Engineer: The target is a bacterial glyoxalase/fosfomycin resistance/dioxygenase domain-containing protein: MELGAFSISLNVSNIEKSKNFYEALGFVITGGDISQKWLILRNGDSTTIGLFEGMFEKNMLTFNPGWNNQAKEVNPFNDIRQIQKELMSKGIALDAIIDENSSGPAHISLKDPDGNPVLIDQHR

The starting nanobody, numbered sequentially along its chain, is: QVQLQESGGGLVQAGGSLRLSCVASGRISVIDRMVWFRQAPGKERKFVAAITYEGTSYAESVKGRFTISRDNAKNTVHLQMNSLKPEDTAVYYCHSFGFFTGDEYWGKGTQVTVSS

The two are predicted to dock like this:
């Protein structure tokens, strides 16, 4: 089972300071809008983080089935309904259940045993 | 394609209430990370409220007066605005984005006018 592209979405208290910090680490802005308090940053061709001020409380692990870390589509890929079925068969609690007969974009959210949020977000 | 459309704006007296709606076409995943912004004439767009997979959050200026909620059956996010003040006068926009790519979607906005 492969979950696709990975990024982390960070809750930050001051997005200007966080932007400056990650730029000093060699990240570059590739999306978002600082005046609207959110940014997507990348380092090299495989590492992505998001900075979000005031939109959620906990940092969040994000997976994107159907994309790789270079934000390119991959085929074949593990459809999120297949992922959902496997997780449920293993007794993993999910916050919402997707209709297994549906297709295309959808998402699952869950928490790890320590309460860290995990988002599996399929855009295709 | 994802399209967002706001409704429910209008003219209301101070102390009154309005309920804004944002209908998403192109599916439910957009609904699960919706943000309301507002823009007064000549000002920057400002965050109002967000609903995400973790829960809801609010700008300090609207806490206790505004409530964001979601109706998945109708692909709709609502903003219930109570105890409205003249300072709440603005065009209200719904917005969604992808956490990984930063692809973003905006509605066209709905005018809210609060008279004193």
């Amino acid at each position: 089972m492969e979950l696709g592209a990975f990024s982390i979405s960070l809750n930050v208290s001051n997005i200007e300071k966080s932007k400056n910090f990650y730029e000093a680490l060699g990240f570059v802005i590739t999306g978002g809008d600082i005046s609207q308090k959110w940014l997507i940053l990348r380092n090299g061709d495989s590492t992505t983080i998001g900075l979000f001020e005031g939109m959620f409380e906990k940092n969040m692990l994000t997976f994107n089935p159907g994309w790789n870390n270079q934000a390119k589509e991959v085929n074949p890929f593990n459809d999120i309904r297949q992922i959902q079925k496997e997780l449920m068969s293993k007794g993993i609690a999910l916050d919402a259940i997707i209709d297994e007969n549906s297709s295309g974009p959808a998402h699952i959210s869950l928490k790890d045993p320590d309460g860290n949020p995990v988002l599996i977000d399929q855009h295709r | 394609q994802v399209q967002l459309q706001e409704s429910g704006g209008g003219l209301v007296q101070a102390g009154g209430s309005l309920r804004l709606s944002c209908v998403a076409s192109g599916r439910i995943s957009v609904i699960d990370r919706m943000v309301w912004f507002r823009q007064a004439p000549g000002k920057e767009r400002k965050f109002v409220a967000a609903i995400t997979y973790e829960g809801t959050s609010y700008a300090e200026s609207v806490k206790g007066r505004f409530t964001i909620s979601r109706d998945n059956a109708k692909n709709t996010v609502h903003l219930q605005m109570n105890s409205l003040k003249p300072e709440d006068t603005a065009v209200y926009y719904c917005h969604s984005f992808g956490f990984f790519t930063g692809d973003e979607y905006w509605g066209k906005g709905t005018q809210v006018t609060v008279s004193s």

Analyst: Every effect on binding here is judged from a predicted structure of the complex, so structures and outcomes alike are computed, not measured.

Engineer: What does F97L/F100E do in the binder's CDR3? F97 rests on target W38, F52 and M55, and F100 on A5, S7, T48, N64, W67 and A71.

Analyst: Predicted affinity falls sharply, and the mutant has no reliable pose. Losing aromatic surface and putting a charge in a snug site could both contribute.

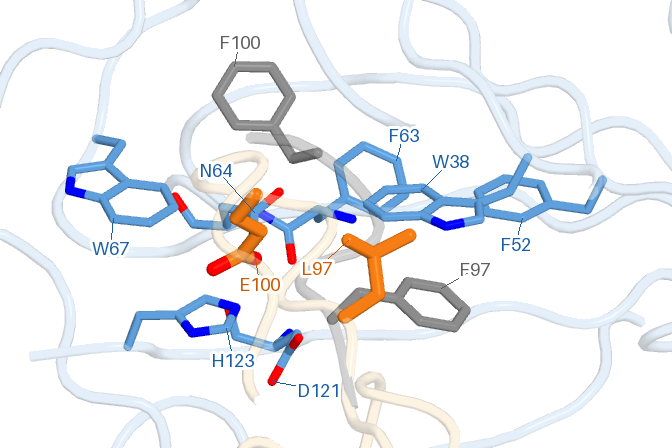
F97L/F100E overlaid on the earlier pose near target W38, F52, N64 and W67, with old side chains gray, new ones orange and the target blue. Each close-up shows one of several predicted models, with close polar atoms joined by dashes; the text follows the consensus of the predictions, so the two can differ.

Engineer: And S57F/G102L? CDR2's S57 hydrogen-bonds to the target backbone at G54 and M55; CDR3's G102 grazes target G32, W38 and I40.

Analyst: This is expected to be a much weaker binder, again without a dependable pose. Either bulky replacement may crowd the target.

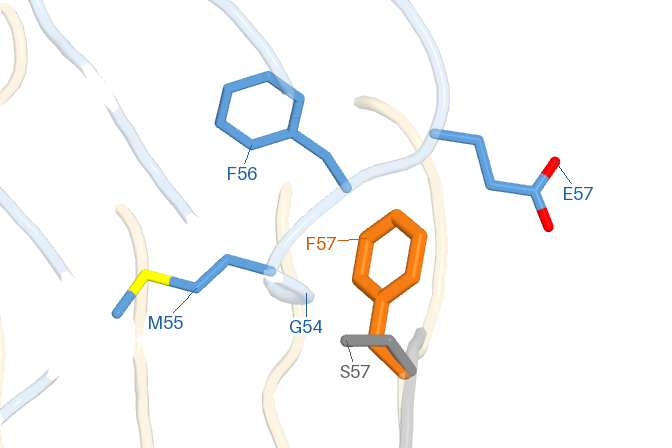
S57F overlaid on the earlier pose beside target G54, M55, F56 and E57.

Engineer: In CDR1, I28 brushes target H107 and R33 forms a salt bridge with target D121. What about I28V/R33Y?

Analyst: It comes out ahead in the prediction and becomes the template. V28 has no steady contact, Y33 only skims D121, and binder H95 loses its packing on target W38. These contacts don't explain the gain.

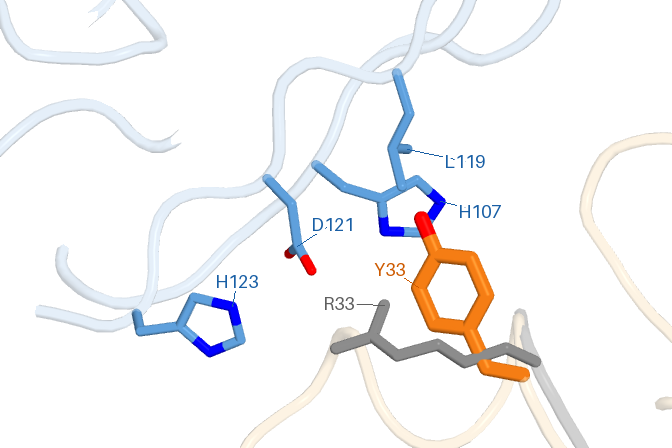
R33Y near target H107, L119, D121 and H123.

Engineer: How does F100W fare alone? In this template, F100 also reaches target F6 and N69.

Analyst: It is expected to reduce affinity greatly, and no convincing pose emerges. Tryptophan's larger ring probably doesn't fit where phenylalanine sits.

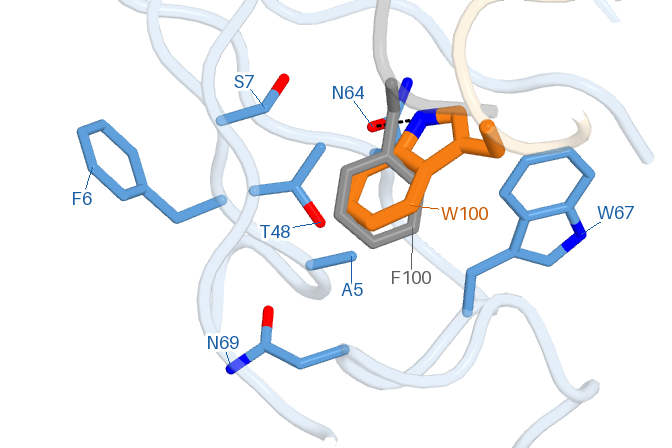
F100W among target A5, F6, S7, T48, N64 and W67.

Engineer: What of S57N/T101K? S57 has those backbone hydrogen bonds, and CDR3's T101 lies against target W67.

Analyst: Predicted affinity rises, so both substitutions join the template. N57 packs against target M55 in place of serine's bonds. K101 keeps W67 and adds target A71, with a hydrogen bond to its backbone. Lysine's reach may help, though neither substitution is isolated.

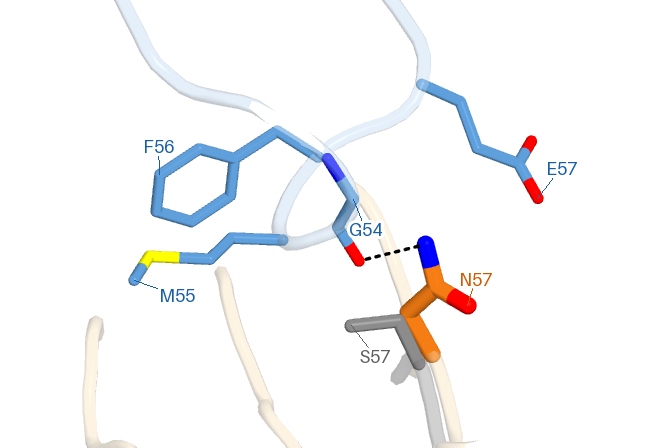
S57N beside target G54, M55, F56 and E57.

Engineer: With that template, what does F100W do? F100's contacts are unchanged.

Analyst: It is computed to be strongly unfavorable, with no trustworthy placement. The lysine next door apparently doesn't make room for the larger ring.

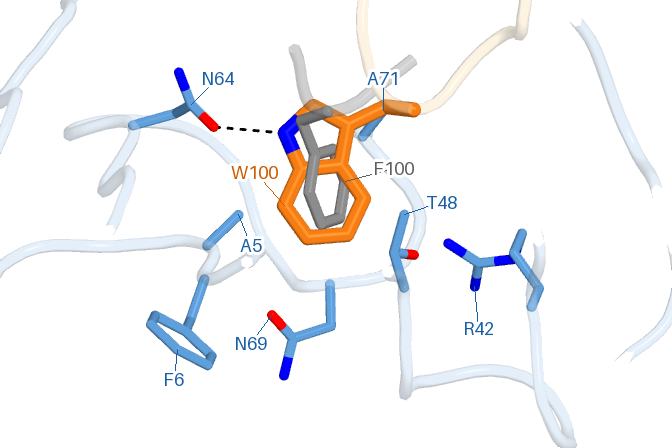
F100W near target A5, F6, R42, T48 and N64.

Engineer: Suppose it is paired, as T52L/F100W. CDR2's T52 touches target F56, and F100 fills its usual site.

Analyst: That comes out far behind in the prediction. L52 still touches F56, but W100 retains only target T48 and N64. Binder D32 approaches the like-charged target D121, and binder E54 loses target K58, suggesting a shifted, poorer fit.

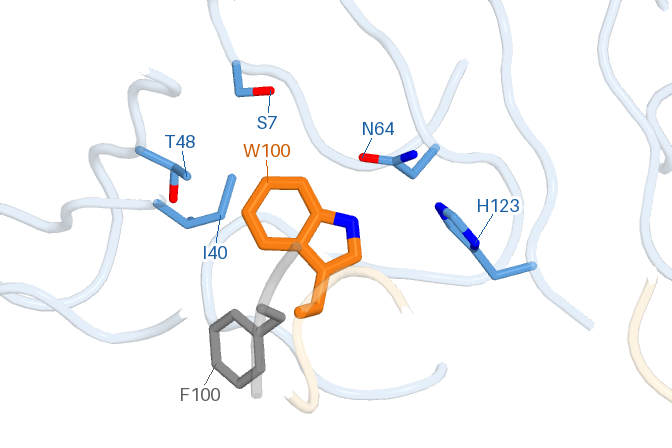
F100W near target S7, I40, T48 and N64, with the old binder overlaid on the new pose.

Engineer: CDR1's D32 packs against target H107 and hydrogen-bonds to it. What happens with D32F?

Analyst: This is expected to enhance affinity, and it enters the template. F32 keeps the packing without the hydrogen bond. A ring may suit the histidine better, and removing an acid near target D121 may ease repulsion. The gain comes despite binder F100 losing target N64 and K101 losing its bond to A71.

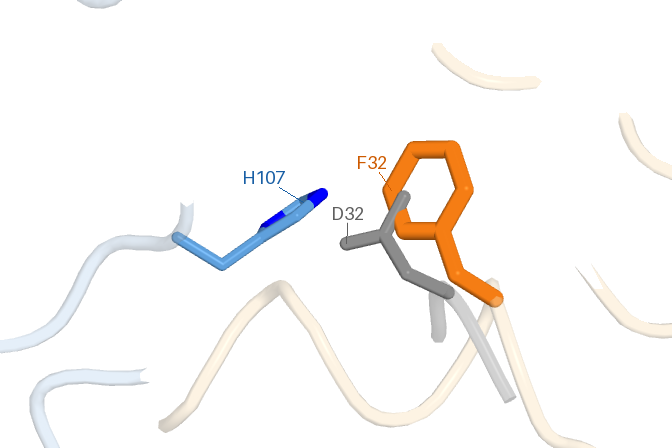
D32F beside target H107.

Engineer: How about G98L/G102A in CDR3? G98 is just within reach of target I40 and H123, and G102 of G32, W38 and I40.

Analyst: Predicted affinity drops steeply. L98 meets target H123, and A102 meets G31, W38 and I40, but binder R27 loses its hydrogen bond to H123 and F100 loses target F6. One or both glycines may be needed for the loop to seat closely.

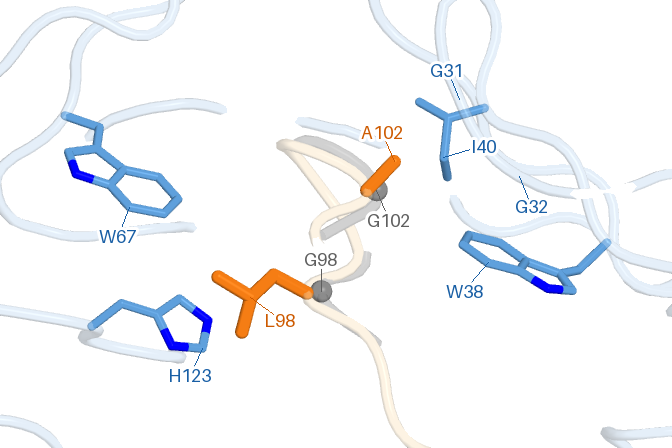
G98L/G102A near target G31, W38, I40 and H123.

Engineer: And S29P/Y53Q? CDR1's S29 touches target H107 and hydrogen-bonds to D121. CDR2's Y53 hydrogen-bonds to target H107 and lies against it and S109.

Analyst: The mutant is expected to be a weaker binder. P29 has no lasting contact, and Q53 merely grazes target A96 and S109. Lost hydrogen bonds and ring packing probably outweigh small gains elsewhere, such as binder F32 reaching target L119.

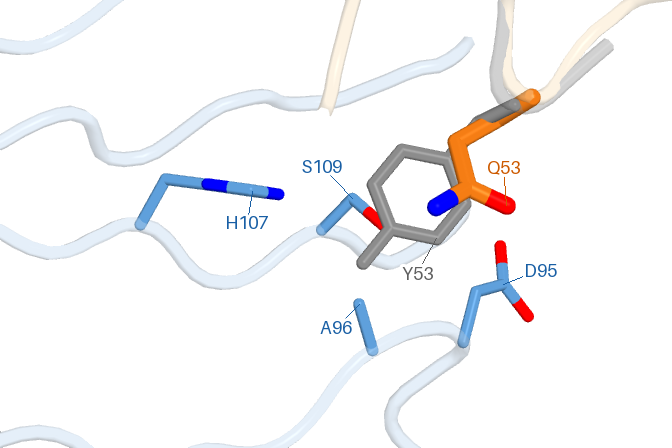
Y53Q near target D95, A96, H107 and S109.

Engineer: What about R27G/F100L? CDR1's R27 forms a salt bridge with target D121, hydrogen-bonds to H123 and packs against P105 and H123. F100 occupies the site by target W67.

Analyst: The pair is computed to be highly unfavorable. G27 holds nothing steadily, while L100 keeps target A5, T48, W67 and A71 but misses F6, S7 and N69. Leucine may underfill the site, though losing the arginine could matter too.

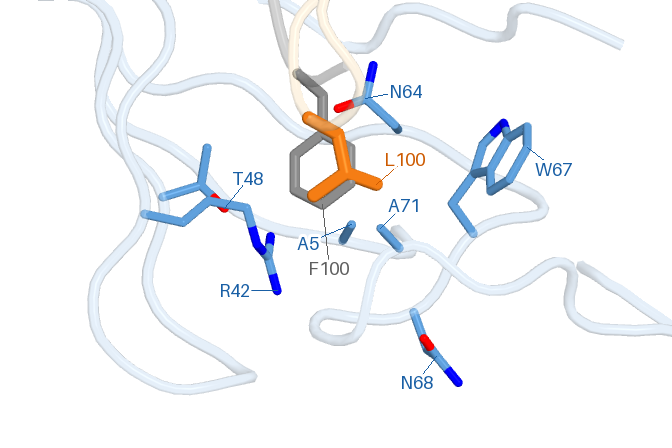
F100L among target A5, T48, N64, W67 and A71.

Engineer: How does V35F/G102L do? CDR1's V35 has only a glancing contact with target M55, as G102 does around target I40.

Analyst: It falls well behind in the prediction. F35 packs on M55 and L102 on target T30 and I40, yet binder R27 loses its salt bridge and F100 loses target F6. The added bulk may displace existing contacts.

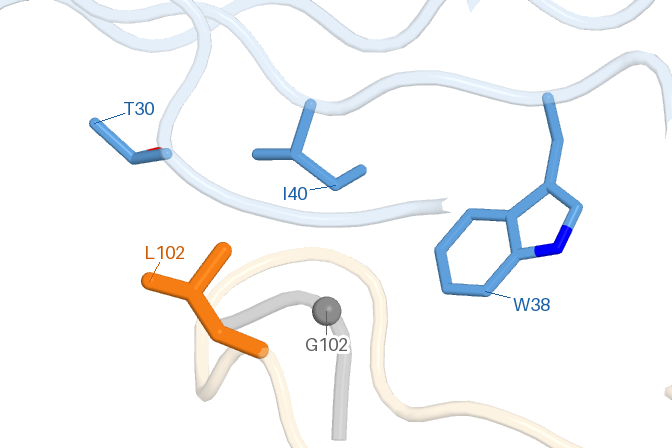
G102L near target T30, W38 and I40.

Engineer: What does S29L/F100W give? S29 contacts target H107 and D121, while F100 spans the site from target A5 to A71.

Analyst: A large loss of predicted affinity, with no credible pose. Leucine cannot make serine's hydrogen bond, but given the earlier mutants, tryptophan could be reason enough.

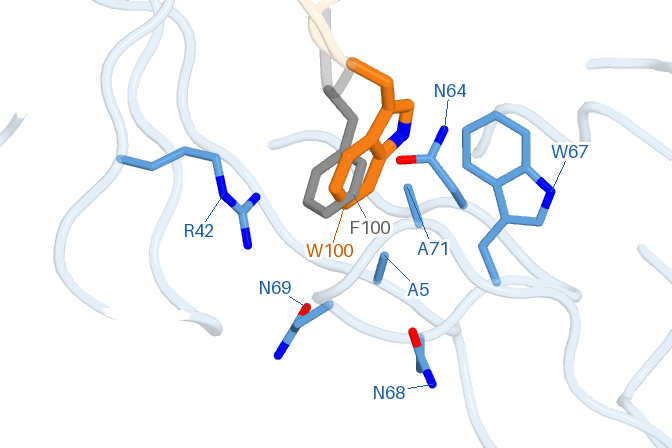
F100W near target A5, R42, N64, W67 and A71.

Engineer: And F100W alone on the F32 template, where F100 has those same contacts?

Analyst: It is expected to reduce affinity severely. W100 keeps much of the site and hydrogen-bonds to target N64, but binder F99 loses target L119, and K101 loses W67 and A71. The larger ring seems to fit at its neighbors' expense.

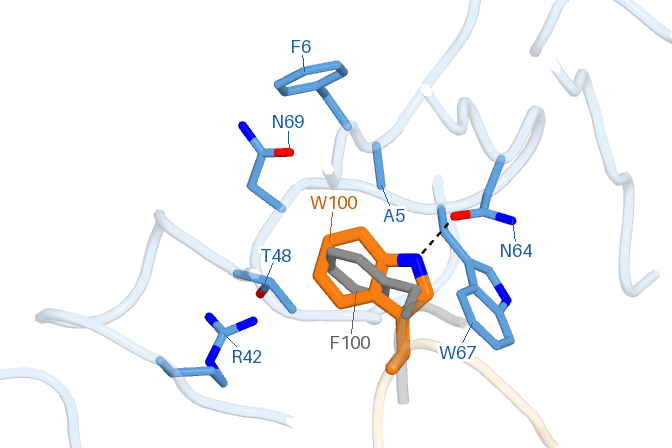
F100W among target A5, F6, T48, N64, W67 and N69.

Engineer: What about R27I/Y33T in CDR1? R27 engages target P105, D121 and H123, and Y33 now rests on target L119.

Analyst: Predicted affinity is essentially unchanged, and the template stays. I27 keeps the packing on P105 and H123 without the polar bonds, and T33 makes no regular contact. Binder V30 gains target P105, A106 and a backbone-mediated hydrogen bond to H107, which may compensate.

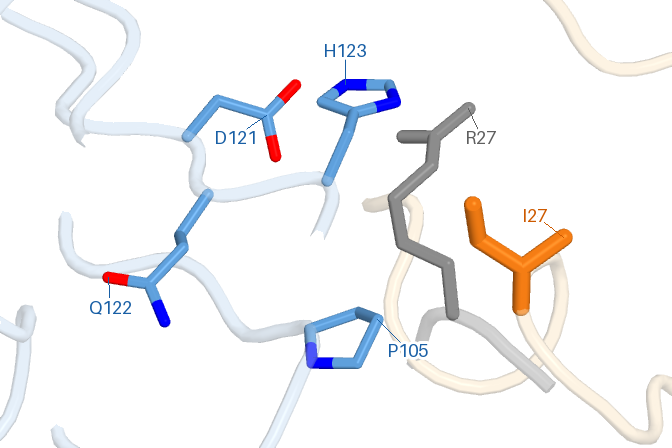
R27I beside target P105, D121, Q122 and H123.

Engineer: H95, at the base of CDR3, only skims target Q36 and W38. What does H95Y do?

Analyst: It comes out behind in the prediction. Y95 hydrogen-bonds to both and packs on W38, but binder A50 and N57 lose contacts with target M55, and binder E104 nears the like-charged target D33. Those costs appear to outweigh the new bonds.

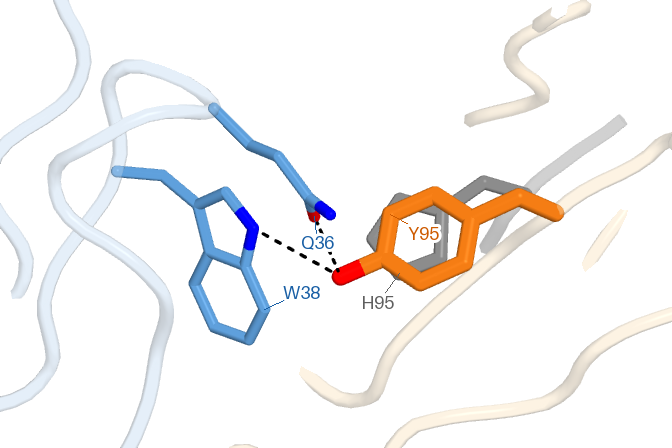
H95Y beside target Q36 and W38.

Engineer: And E54L/K101T? CDR2's E54 forms a salt bridge with target K111 and touches P117, while K101 lies against target W67 and A71.

Analyst: This is expected to be a far weaker binder. L54 packs on target F56, K58 and P117 but cannot pair with K111. T101 keeps only W67, and binder N57 loses a hydrogen bond it had formed to M55's backbone. Either substitution could be responsible.

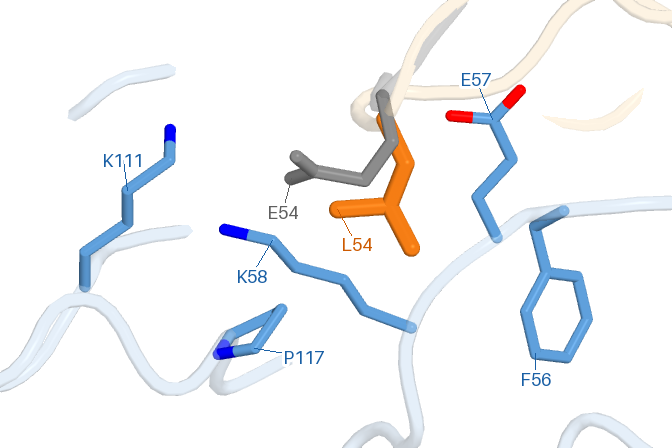
E54L near target F56, K58, K111 and P117.

Engineer: Which design is best overall?

Analyst: The template carrying I28V/D32F/R33Y/S57N/T101K. It is predicted to bind far better than the start, with moderate confidence in its interface: QVQLQESGGGLVQAGGSLRLSCVASGRVSVIFYMVWFRQAPGKERKFVAAITYEGTNYAESVKGRFTISRDNAKNTVHLQMNSLKPEDTAVYYCHSFGFFKGDEYWGKGTQVTVSS

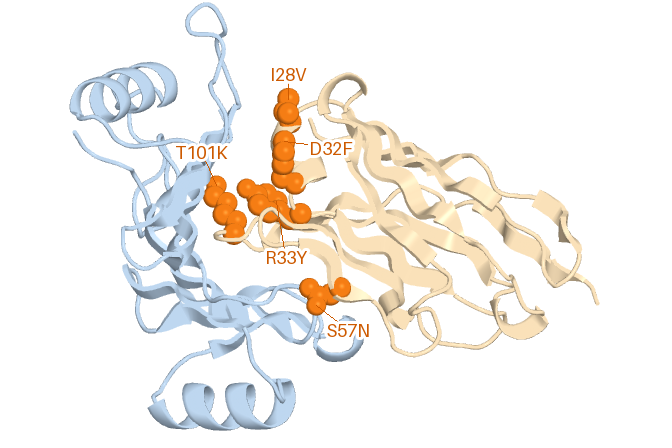
The final complex, with the target pale blue, the binder pale orange and side chains that differ from the start as orange spheres.

Engineer: So what does this target want from a binder?

Analyst: The predictions favor an aromatic CDR3: binder F97 against target W38, F52 and M55, F99 against F52, M60 and L119, and F100 in the site by W67. Position 100 has the clearest evidence, since tryptophan alone is repeatedly unfavorable. Binder F37, E104 and W106 cover target Q36 and W38.

Around target H107, they favor phenylalanine over aspartate at binder position 32. Paired substitutions give less certain support for hydrogen-bonding S29 and Y53, acidic E54 facing target K111, polar N57 by target M55 and long K101 by target A71. Binder positions 27 and 33 look more tolerant, since the R27 salt bridge can go without a net predicted loss.

They argue against enlarging binder positions 95 and 100 and, more tentatively, against replacing glycines 98 and 102. At these positions, new contacts tend to cost existing ones.